# Heavy and Light Chain Substitutions in an Antibody Fv against a Se/S Carrier Protein-like Domain

The target is the putative Se/S carrier protein-like domain-containing protein from Eubacteriales.

Target sequence: MKQSRMILCRSQSEALLLSRKLSACGIDARLARPPRSPKVRSCSWGLEIETQASDWAADCLADMPPDVWSWEDGG

Starting antibody, heavy and light variable domains: VH: EVQLVESGPALVKPTQTLTLTCSFSGFSLSTDGIRVSWIRQPPGKALEWLALINFNESNVYITYSSSLKTRLTISKDTSKSQVVLTMTNMDPVDTATYYCARIERDPVTKRLYIDLWGRGTLVTVSS VL: QPVLTQPPSASGTPGQRVTISCSGSSSNIGANSVSWYQQVPGTAPKLLIYGNNKRPSGVPDRFSGSKSATSASLAISGLQSEDEADYYCAARDDSFPFVWVFGGGTKLTVL

Predicted structure:
Amino acid sequence: MKQSRMILCRSQSEALLLSRKLSACGIDARLARPPRSPKVRSCSWGLEIETQASDWAADCLADMPPDVWSWEDGG
Amino acid sequence: EVQLVESGPALVKPTQTLTLTCSFSGFSLSTDGIRVSWIRQPPGKALEWLALINFNESNVYITYSSSLKTRLTISKDTSKSQVVLTMTNMDPVDTATYYCARIERDPVTKRLYIDLWGRGTLVTVSS
Amino acid sequence: QPVLTQPPSASGTPGQRVTISCSGSSSNIGANSVSWYQQVPGTAPKLLIYGNNKRPSGVPDRFSGSKSATSASLAISGLQSEDEADYYCAARDDSFPFVWVFGGGTKLTVL
């Protein structure tokens, strides 16, 4: 299992918003450019978190619209 | 049947630490976890969210109300099917009915909601 | 002070339709789903509506919820004397992540 995992966001401003939300839930997230892939748009930004925080991060972001964020690795 | 029951002292003096226990039954610890919140209600006033603990066999995650976080500690004891809240430096304004509540995830929309409340326990803070 | 604004009281006669409003902001109702709770005096709150408009099993279909922009509404049709209770709206608020904010409650009287 990878030690870290990335949340994809549509923009840097959304990534910063979600980072603040995650921080309030006790999840440290590092803002980063996602690796290049067919599913990653040029304006995409990512948030790296520890893999073991994945389920809690999903709870923390549960009310966000479904198209605001996704797992970079497909879930 | 799923139940949550709060227990703790009915009377606390100012400056003392309050300890409340939420005993839960009728639902099992799963890999998806259990989400328990504490919420209080001063007499005749609005509900105020205090804290949440989300836990399973491997992981524990905790959040607190930002205004009260320095006074609150929430923990679990899975062997007793209990969640415990402590609140330090109690003051008469903290007089309230304290509820524990379960937060569930809608399996379709994945959104969270409070689905079940305990009966509550009244805590009076008086000198 | 409650973050969400509800009228402090509402009233109706048996058989009527009553609505209870809940006003919030872009960070709570505007961004997150709304739930509604019924509290009969002397008892704990009970879930009435979740996910803006969904009823859990056992809640009569005369209870309905809706959301528009930063406001939500609970409607009770076919009002009955047993509906006399306090009603609270609730939502998460993104200003204080993982904080549940509540309305001040509406005391519904059945005349």
């Amino acid at each position: 299992m990878k030690q870290s995992r990335m949340i994809l966001c549509r923009s840097q401003s959304e990534a910063l918003l979600l980072s603040r939300k995650l921080s309030a839930c006790g999840i440290d997230a590092r803002l980063a450019r996602p690796p290049r892939s067919p599913k990653v748009r040029s304006c995409s930004w990512g948030l790296e978190i520890e893999t073991q925080a994945s389920d809690w991060a999903a709870d923390c972001l549960a009310d966000m619209p479904p198209d605001v964020w996704s797992w970079e690795d497909g879930g | 049947e799923v139940q949550l029951v709060e227990s703790g002292p009915a009377l606390v003096k100012p400056t003392q630490t309050l300890t409340l226990t939420c005993s839960f039954s009728g639902f099992s610890l799963s890999t998806d976890g259990i989400r328990v919140s504490w919420i209080r209600q001063p007499p005749g006033k609005a509900l105020e969210w205090l804290a949440l603990i989300n836990f399973n066999e491997s992981n524990v995650y905790i959040t607190y109300s930002s205004s009260l976080k320095t006074r609150l500690t929430i923990s679990k004891d899975t062997s007793k099917s209990q969640v415990v809240l402590t609140m330090t430096n109690m003051d008469p304004v903290d007089t309230a009915t304290y509820y524990c509540a379960r937060i569930e995830r809608d399996p379709v929309t994945k959104r969270l909601y409070i689905d079940l409340w305990g009966r509550g326990t009244l805590v009076t803070v008086s000198s | 002070q409650p973050v969400l604004t509800q009228p402090p009281s509402a009233s109706g006669t048996p058989g009527q339709r009553v609505t209870i409003s809940c006003s919030g902001s872009s960070s709570n109702i505007g961004a997150n789903s709304v739930s509604w709770y019924q509290q009969v005096p002397g008892t704990a709150p009970k879930l009435l509506i979740y996910g803006n408009n969904k009823r859990p099993s056992g809640v009569p279909d005369r209870f309905s919820g809706s959301k528009s922009a930063t406001s939500a509404s609970l409607a009770i049709s076919g009002l009955q004397s047993e509906d006399e209770a306090d009603y609270y709206c609730a939502a998460r608020d993104d200003s204080f992540p993982f904080v549940w904010v509540f309305g001040g409650g509406t005391k519904l009287t059945v005349l």

Every structure and every binding outcome below was estimated by computation from predicted interfaces; none has been measured in the laboratory.

## 1. Heavy Arg105→Tyr / light Asp94→Asn

Residues are numbered sequentially along each chain. The first mutant changed one residue in heavy CDR-H3 and one in light CDR-L3. Both substitutions removed a charge: arginine gave way to an aromatic ring, and aspartate to its neutral amide. The starting antibody had no reliably predicted placement on the target, so no contacts could be assigned to either original residue.

The mutant was predicted to bind worse than the starting antibody, which remained the running best. Its own placement was equally uncertain, so the contacts cannot explain the loss or divide it between the two changes.

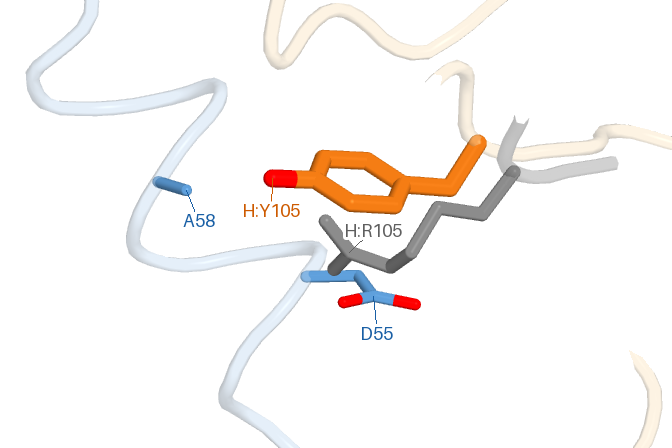
Close-up of heavy Arg105→Tyr, with the old side chain in gray, the new one in orange and target residues Asp55 and Ala58 in blue. These views use one predicted model apiece and draw its polar contacts as dashes; only those that persist from model to model count as bonds in the text.

## 2. Light Ala31→Trp / light Phe98→Arg

This mutant put a large aromatic side chain into CDR-L1 in place of a small one, and a positive charge into CDR-L3 in place of an aromatic ring. Neither original residue had a dependable contact, because the running best still lacked a trustworthy pose.

The pair underperformed in silico and was not carried forward. No reliable pose emerged for the mutant either. Losing the aromatic ring at light 98 may have hurt, but the tryptophan at light 31 arrived with it, and the two effects cannot be separated.

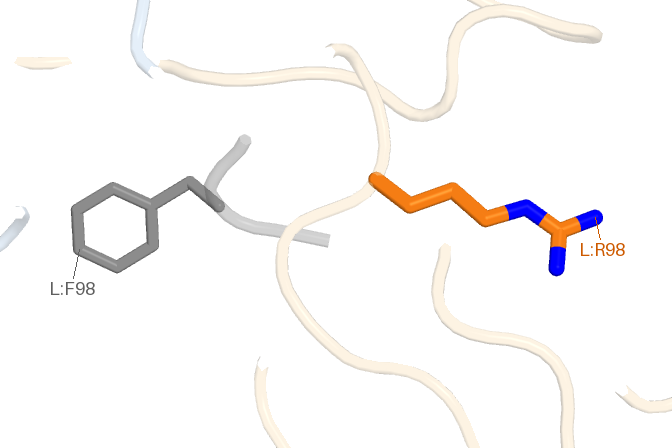
Close-up of light Phe98→Arg, with no target residue close enough to be drawn.

## 3. Light Phe98→Trp

Here light Phe98, in CDR-L3, was replaced alone by the larger aromatic tryptophan. What the phenylalanine touched on the target was still unknown.

The substitution was predicted to be neutral, and the starting antibody stayed the running best. The mutant's pose was again unreliable. One plausible reading is that exchanging one aromatic side chain for another preserved the character of the position.

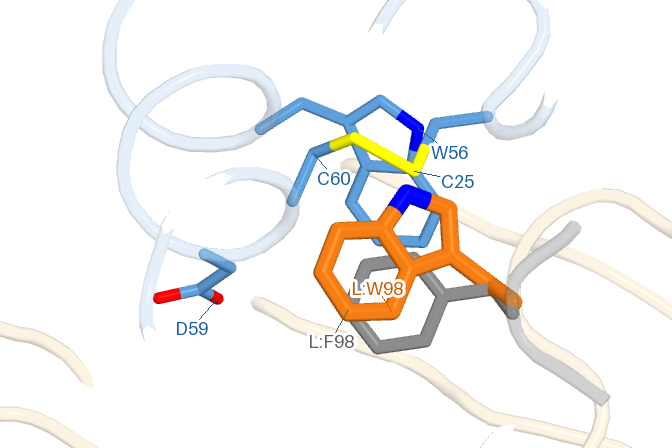
Close-up of light Phe98→Trp, with target residues Cys25, Trp56, Asp59 and Cys60.

## 4. Heavy Arg35→Leu / heavy Asn54→Leu

Two heavy-chain residues became leucine: the positively charged Arg35 in CDR-H1 and the polar Asn54 in CDR-H2. Neither had an assignable partner on the target at this stage.

The double mutant came out behind in the prediction and was set aside. With no dependable pose before or after, the result shows only that the combination was unfavorable; either leucine, or both, could be responsible.

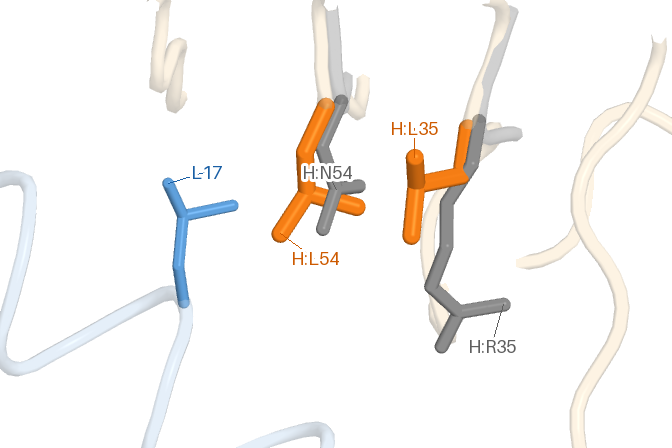
Close-up of heavy Asn54→Leu and heavy Arg35→Leu, with target residue Leu17.

## 5. Heavy Arg35→Gly / heavy Leu52→Tyr / heavy Asn59→Tyr / heavy Arg105→Lys

Four heavy-chain substitutions were made together. Arg35 in CDR-H1 lost its whole side chain, Leu52 and Asn59 in CDR-H2 became tyrosines, and Arg105 in CDR-H3 became lysine, which keeps the positive charge. The original contacts of all four were undetermined.

This mutant was predicted to be deleterious, so the starting antibody was retained. Its pose was no more certain than before. Four simultaneous changes leave no way to assign the blame.

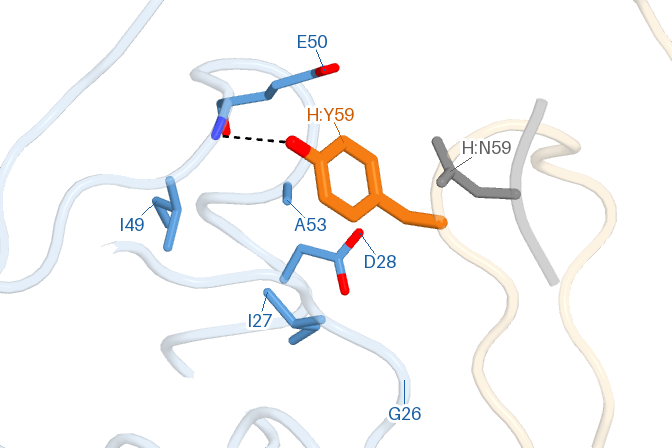
Close-up of heavy Asn59→Tyr, with target residues Gly26, Ile27, Asp28, Ile49, Glu50 and Ala53.

## 6. Light Asp94→Ser

Light Asp94 in CDR-L3 was exchanged for serine, which is smaller, polar and uncharged. The aspartate's role against the target could not yet be read from the model.

The mutant was predicted to bind worse, and the running best did not change. Because this was a single substitution, the loss belongs to position 94, but without a reliable pose the contacts do not say why.

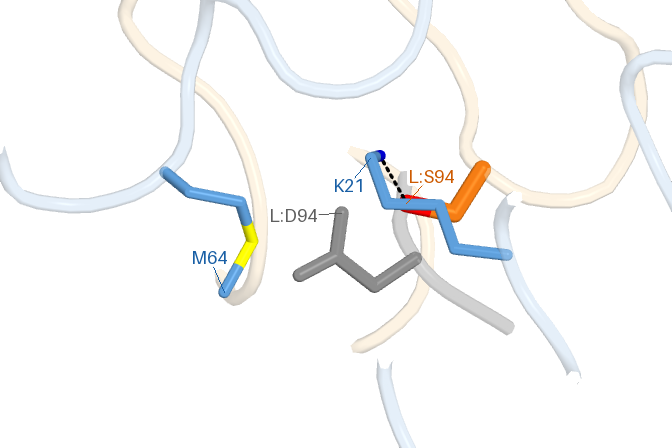
Close-up of light Asp94→Ser, with target residues Lys21 and Met64.

## 7. Light Phe98→His

Light Phe98 was changed again, this time to histidine, a smaller and more polar aromatic residue. The phenylalanine still had no defined contact.

The substitution was predicted to be tolerated, with no meaningful change in rank, and the starting antibody was kept. The pose stayed uncertain. Like tryptophan before it, histidine retained an aromatic ring, which may be why the position accepted both.

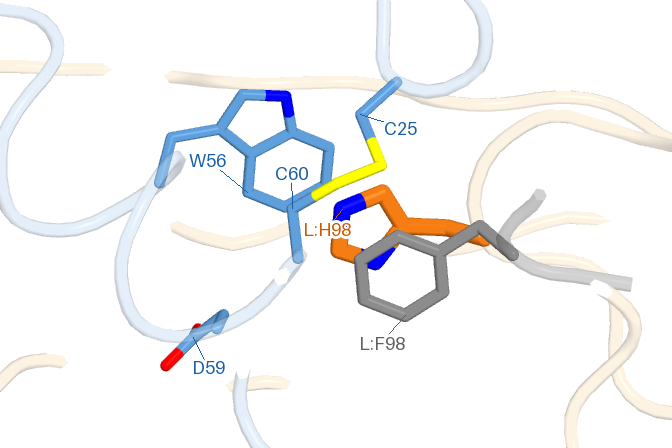
Close-up of light Phe98→His, with target residues Cys25, Trp56, Asp59 and Cys60.

## 8. Heavy Leu112→Arg

In CDR-H3, the hydrophobic Leu112 was replaced by the longer, positively charged arginine. The surroundings of the leucine had not been reliably placed.

The mutant underperformed in silico, leaving the starting antibody as the running best. The model offered no trustworthy contacts for Arg112. The result is compatible with a need for a hydrophobic side chain here, though this comparison alone cannot establish it.

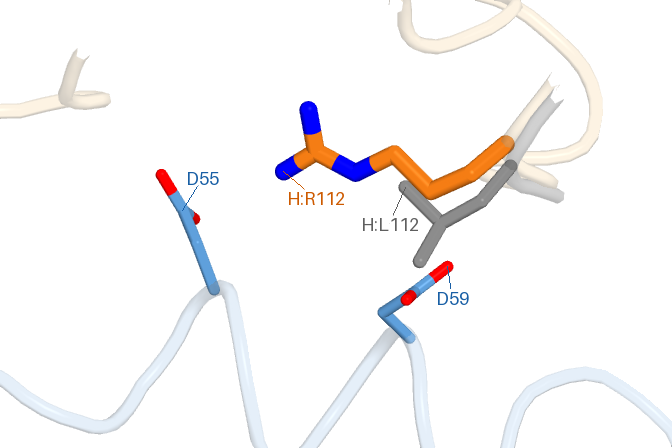
Close-up of heavy Leu112→Arg, with target residues Asp55 and Asp59.

## 9. Heavy Tyr61→Trp / heavy Lys110→Arg

This mutant enlarged an aromatic residue in CDR-H2 and exchanged one positively charged residue for another in CDR-H3. Neither Tyr61 nor Lys110 had a dependable contact beforehand.

The pair came out ahead in the prediction and became the new running best. It also had a reliable predicted pose. Heavy Trp61 lay against target Ala53 and Trp56, while the side chain of heavy Arg110 hydrogen-bonded to the backbone of target Pro66 and Trp69 and rested against Trp69. Both new residues had plausible roles, but their contributions were not separated.

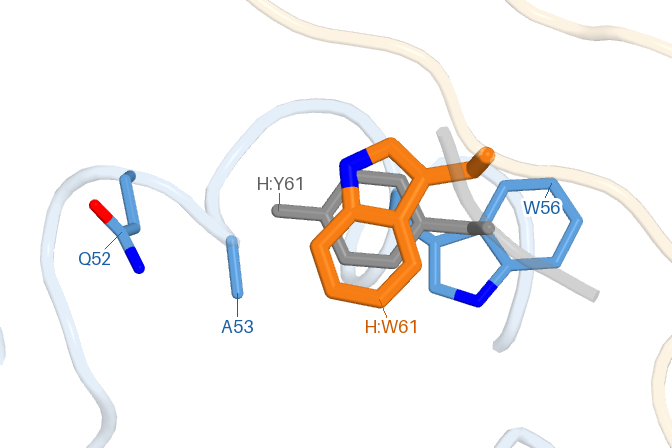
Close-up of heavy Tyr61→Trp, with target residues Gln52, Ala53 and Trp56.

## 10. Heavy Asn54→Leu

Heavy Asn54 in CDR-H2 was replaced by leucine, now without any change at heavy 35. In the running best, the asparagine touched target Trp56 and hydrogen-bonded to target Asp59.

The substitution was predicted to be beneficial and was carried forward. Leu54 gave up the hydrogen bond but made contact with target Asp55 and Trp56, and heavy Thr63 gained a contact with Trp56. A hydrophobic side chain probably suits the face of that tryptophan better than a polar one.

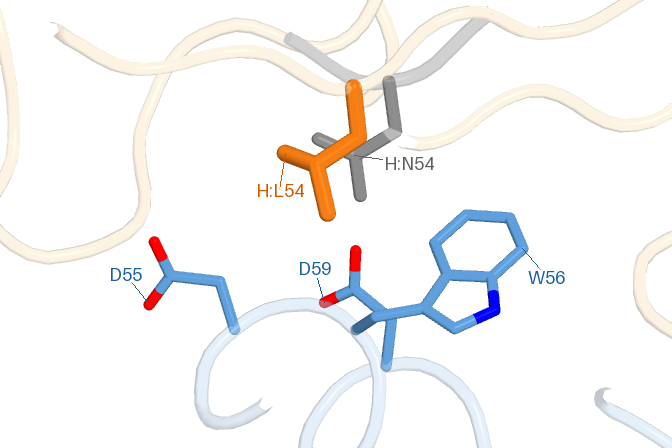
Close-up of heavy Asn54→Leu, with target residues Asp55, Trp56 and Asp59.

## 11. Light Asp94→Pro

Position 94 of CDR-L3 was revisited, with proline replacing the aspartate. In the running best, light Asp94 formed a salt bridge with target Lys21.

The mutant outperformed its parent in silico and became the running best. Pro94 sat against target Asp63. The salt bridge was gone, and light Arg92 no longer hydrogen-bonded to the backbone of target Asp59. This exchange of contacts does not obviously explain the gain. Removing the negative charge is not a sufficient account either, since serine did that in the starting antibody and fared worse.

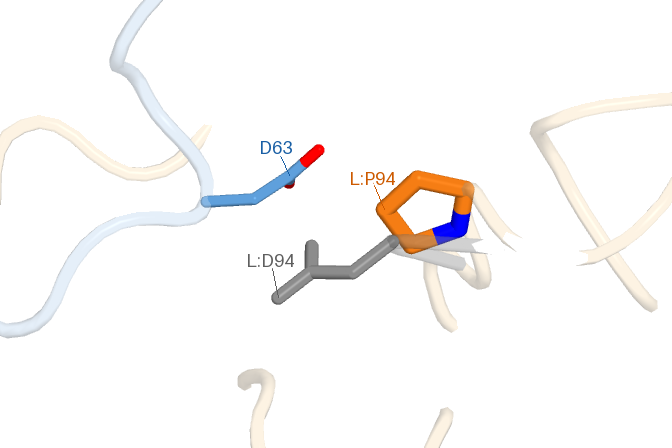
Close-up of light Asp94→Pro, with target residue Asp63.

## 12. Heavy Arg35→Tyr

Heavy Arg35 in CDR-H1 was replaced by tyrosine, which is aromatic and uncharged. The arginine had been touching target Asp59 and forming a salt bridge with it.

The substitution was predicted to be severely damaging, and the running best was left unchanged. The mutant no longer had a reliable pose, so no contacts could be assigned to Tyr35. Loss of the positive charge opposite Asp59 is the likely cause.

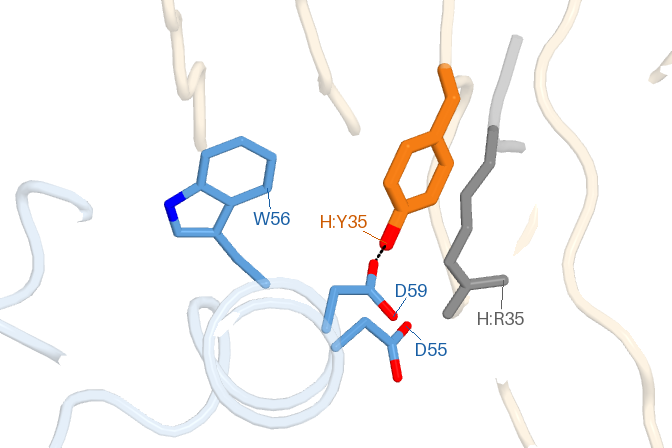
Close-up of heavy Arg35→Tyr, with target residues Asp55, Trp56 and Asp59.

## 13. Light Ser33→Thr

In CDR-L1, light Ser33 became threonine, a similar residue with one extra methyl group. The serine had no lasting contact with the target.

The mutant was predicted to be neutral, so the running best stood. Thr33 made no consistent contact either, which fits a position away from the working part of the interface.

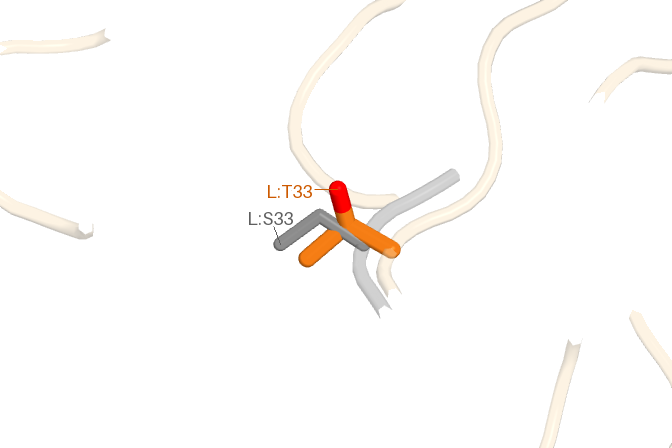
Close-up of light Ser33→Thr, with no target residue close enough to be drawn.

## 14. Heavy Leu112→Tyr

Heavy Leu112 in CDR-H3 was changed to the bulkier tyrosine. In the running best, the leucine rested against target Asp59 and Ala62.

The substitution came out far behind in the prediction and was rejected. The reliable pose disappeared, taking with it any assignable contact for Tyr112. The larger side chain, with its polar hydroxyl, may not fit where the leucine did.

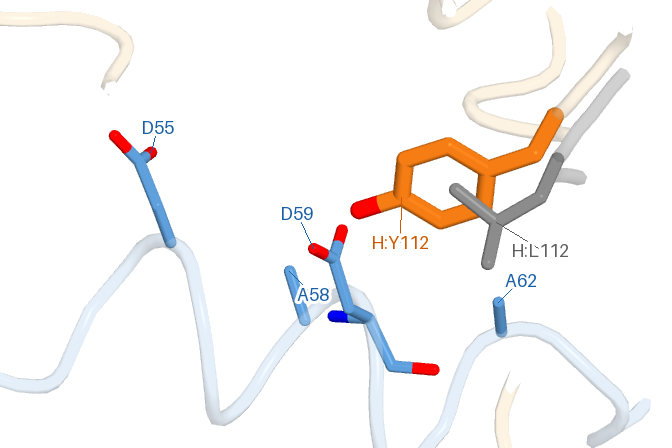
Close-up of heavy Leu112→Tyr, with target residues Asp55, Ala58, Asp59 and Ala62.

## 15. Heavy Phe55→Ile / heavy Trp61→Asn / light Asn32→Asp / light Phe98→Trp

Two CDR-H2 residues, one in CDR-L1 and one in CDR-L3 changed together. Heavy Trp61 had contacted target Ala53 and Trp56, and light Asn32 had only a marginal contact with target Asp63. Heavy Phe55 and light Phe98 had no stable target contact.

The combination was predicted to be advantageous and became the running best. Light Trp98 now met target Trp56, Asp59 and Cys60, while heavy Asn61 kept only the Trp56 contact. Heavy Ile55 still had no steady partner, and light Asp32 remained marginal. Elsewhere, heavy Asn56 gained a hydrogen bond to target Asp55 and light Phe96 a contact with target Ala24, but light Arg92 lost its salt bridge with target Asp63. The new tryptophan contacts are a plausible source of the gain, although no single substitution can claim it.

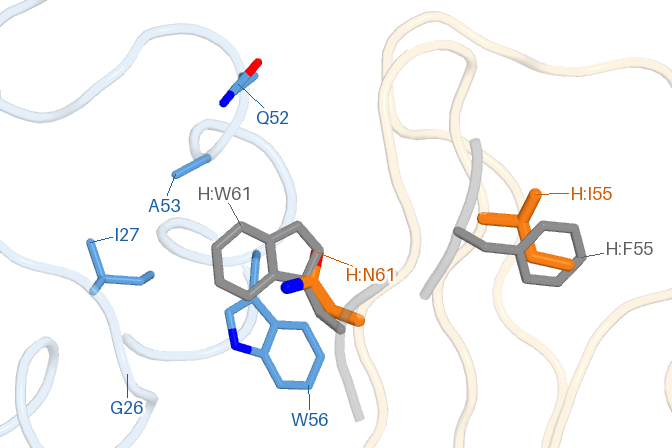
Close-up of heavy Trp61→Asn and heavy Phe55→Ile, with target residues Gly26, Ile27, Gln52, Ala53 and Trp56.

## 16. Heavy Arg35→Tyr

The tyrosine substitution at heavy 35 was repeated in the new running best, where Arg35 again contacted target Asp59 and formed a salt bridge with it.

The mutant was predicted to bind far worse, and its parent was kept. This time Tyr35 could be placed: it touched target Trp56 and hydrogen-bonded to Asp59. Three contacts vanished elsewhere: heavy Leu54 with target Asp55, the heavy Asn56 hydrogen bond to Asp55, and the heavy Arg110 hydrogen bond to the backbone of Pro66. A neutral hydrogen bond apparently did not replace the salt bridge.

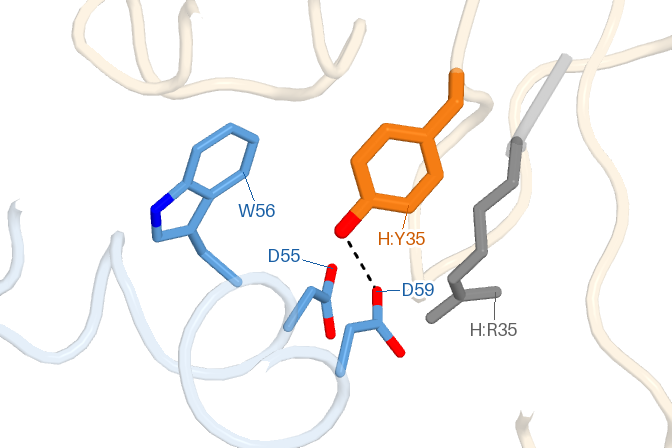
Close-up of heavy Arg35→Tyr, with target residues Asp55, Trp56 and Asp59.

## 17. Heavy Asn61→Ser

Heavy Asn61 in CDR-H2 was shortened to serine. The asparagine had been in contact with target Trp56.

The substitution was predicted to be strongly deleterious and was not adopted. Ser61 still touched Trp56, but heavy Asn56 lost its hydrogen bond to target Asp55, heavy Arg110 its contact with Pro66, and light Phe96 its contact with Ala24. The smaller side chain may support the interface less well, though the local contact alone does not account for so large a drop.

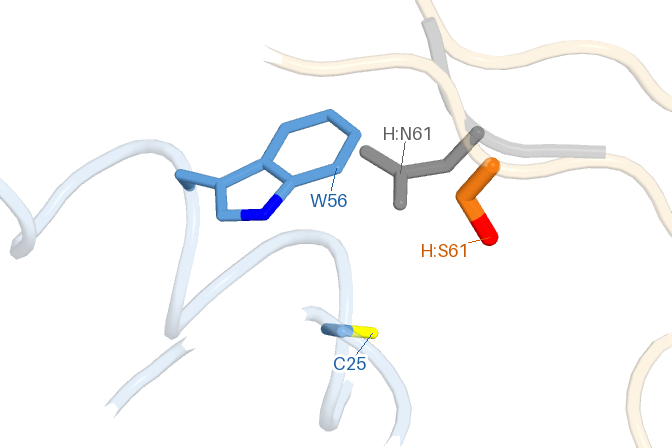
Close-up of heavy Asn61→Ser, with target residues Cys25 and Trp56.

## 18. Heavy Leu112→Gln

Finally, heavy Leu112 was replaced by glutamine, which is polar but uncharged. The leucine was still resting against target Asp59 and Ala62.

The mutant was predicted to be highly damaging, and the running best survived unchanged. No dependable pose remained, so Gln112 had no assignable contacts. Polarity is the likely problem, since glutamine is not much larger than leucine.

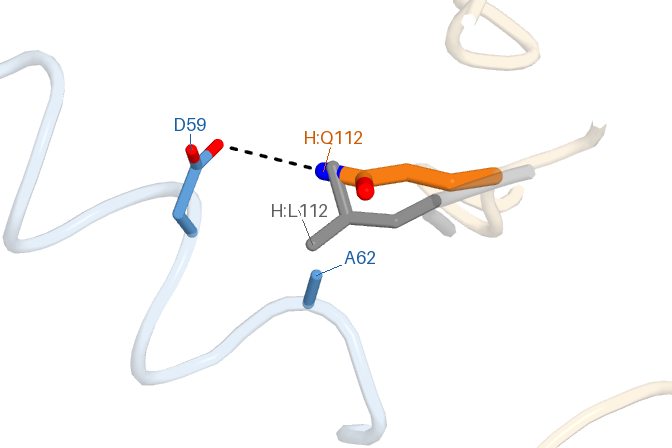
Close-up of heavy Leu112→Gln, with target residues Asp59 and Ala62.

## The final design

The overall best was the mutant from section 15, predicted to bind far better than the starting antibody and with a confidently modelled interface.

Final antibody, heavy and light variable domains: VH: EVQLVESGPALVKPTQTLTLTCSFSGFSLSTDGIRVSWIRQPPGKALEWLALILINESNVNITYSSSLKTRLTISKDTSKSQVVLTMTNMDPVDTATYYCARIERDPVTRRLYIDLWGRGTLVTVSS VL: QPVLTQPPSASGTPGQRVTISCSGSSSNIGADSVSWYQQVPGTAPKLLIYGNNKRPSGVPDRFSGSKSATSASLAISGLQSEDEADYYCAARDPSFPWVWVFGGGTKLTVL

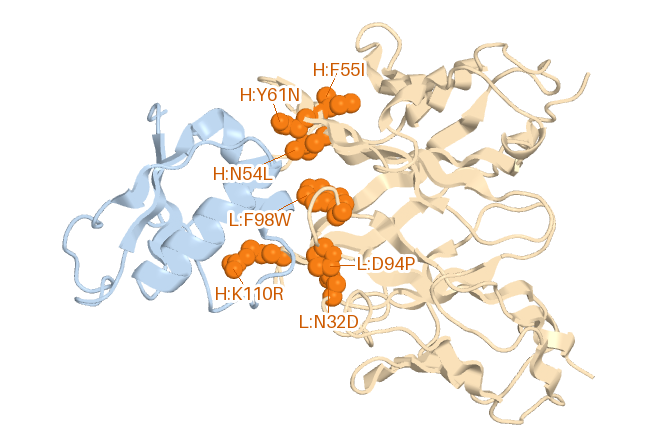
The whole final complex, with the target in pale blue, the binder in pale orange and the side chains that differ from the start as orange spheres.

## What this target wants from a binder

The modelled site centers on target Trp56, flanked by the acidic residues Asp55, Asp59 and Asp63. The predictions favor a positive charge facing Asp59. Heavy Arg35 supplies it, and tyrosine there was strongly disfavored in two backgrounds. Heavy Arg105 also forms a salt bridge with Asp59, but it was changed only alongside other residues, so its importance is less certain.

Heavy 112 favors leucine against Asp59 and Ala62: arginine, tyrosine and glutamine all fared worse. Around Trp56, leucine at heavy 54 was favored when tested alone. Heavy 61 accepted tryptophan or asparagine within successful combinations, whereas serine was strongly disfavored. An aromatic residue looks suitable at light 98, where tryptophan reaches Trp56 in the final model; arginine appeared there only in a losing pair.

At the edges, heavy Arg110 reaches the backbone of Pro66 and Trp69, though its benefit was never isolated from the change at heavy 61. Proline was favored at light 94, for reasons the contacts leave open. The clearest things to avoid are losing the charge at heavy 35, placing polar or bulkier side chains at heavy 112, and trimming heavy 61 to serine.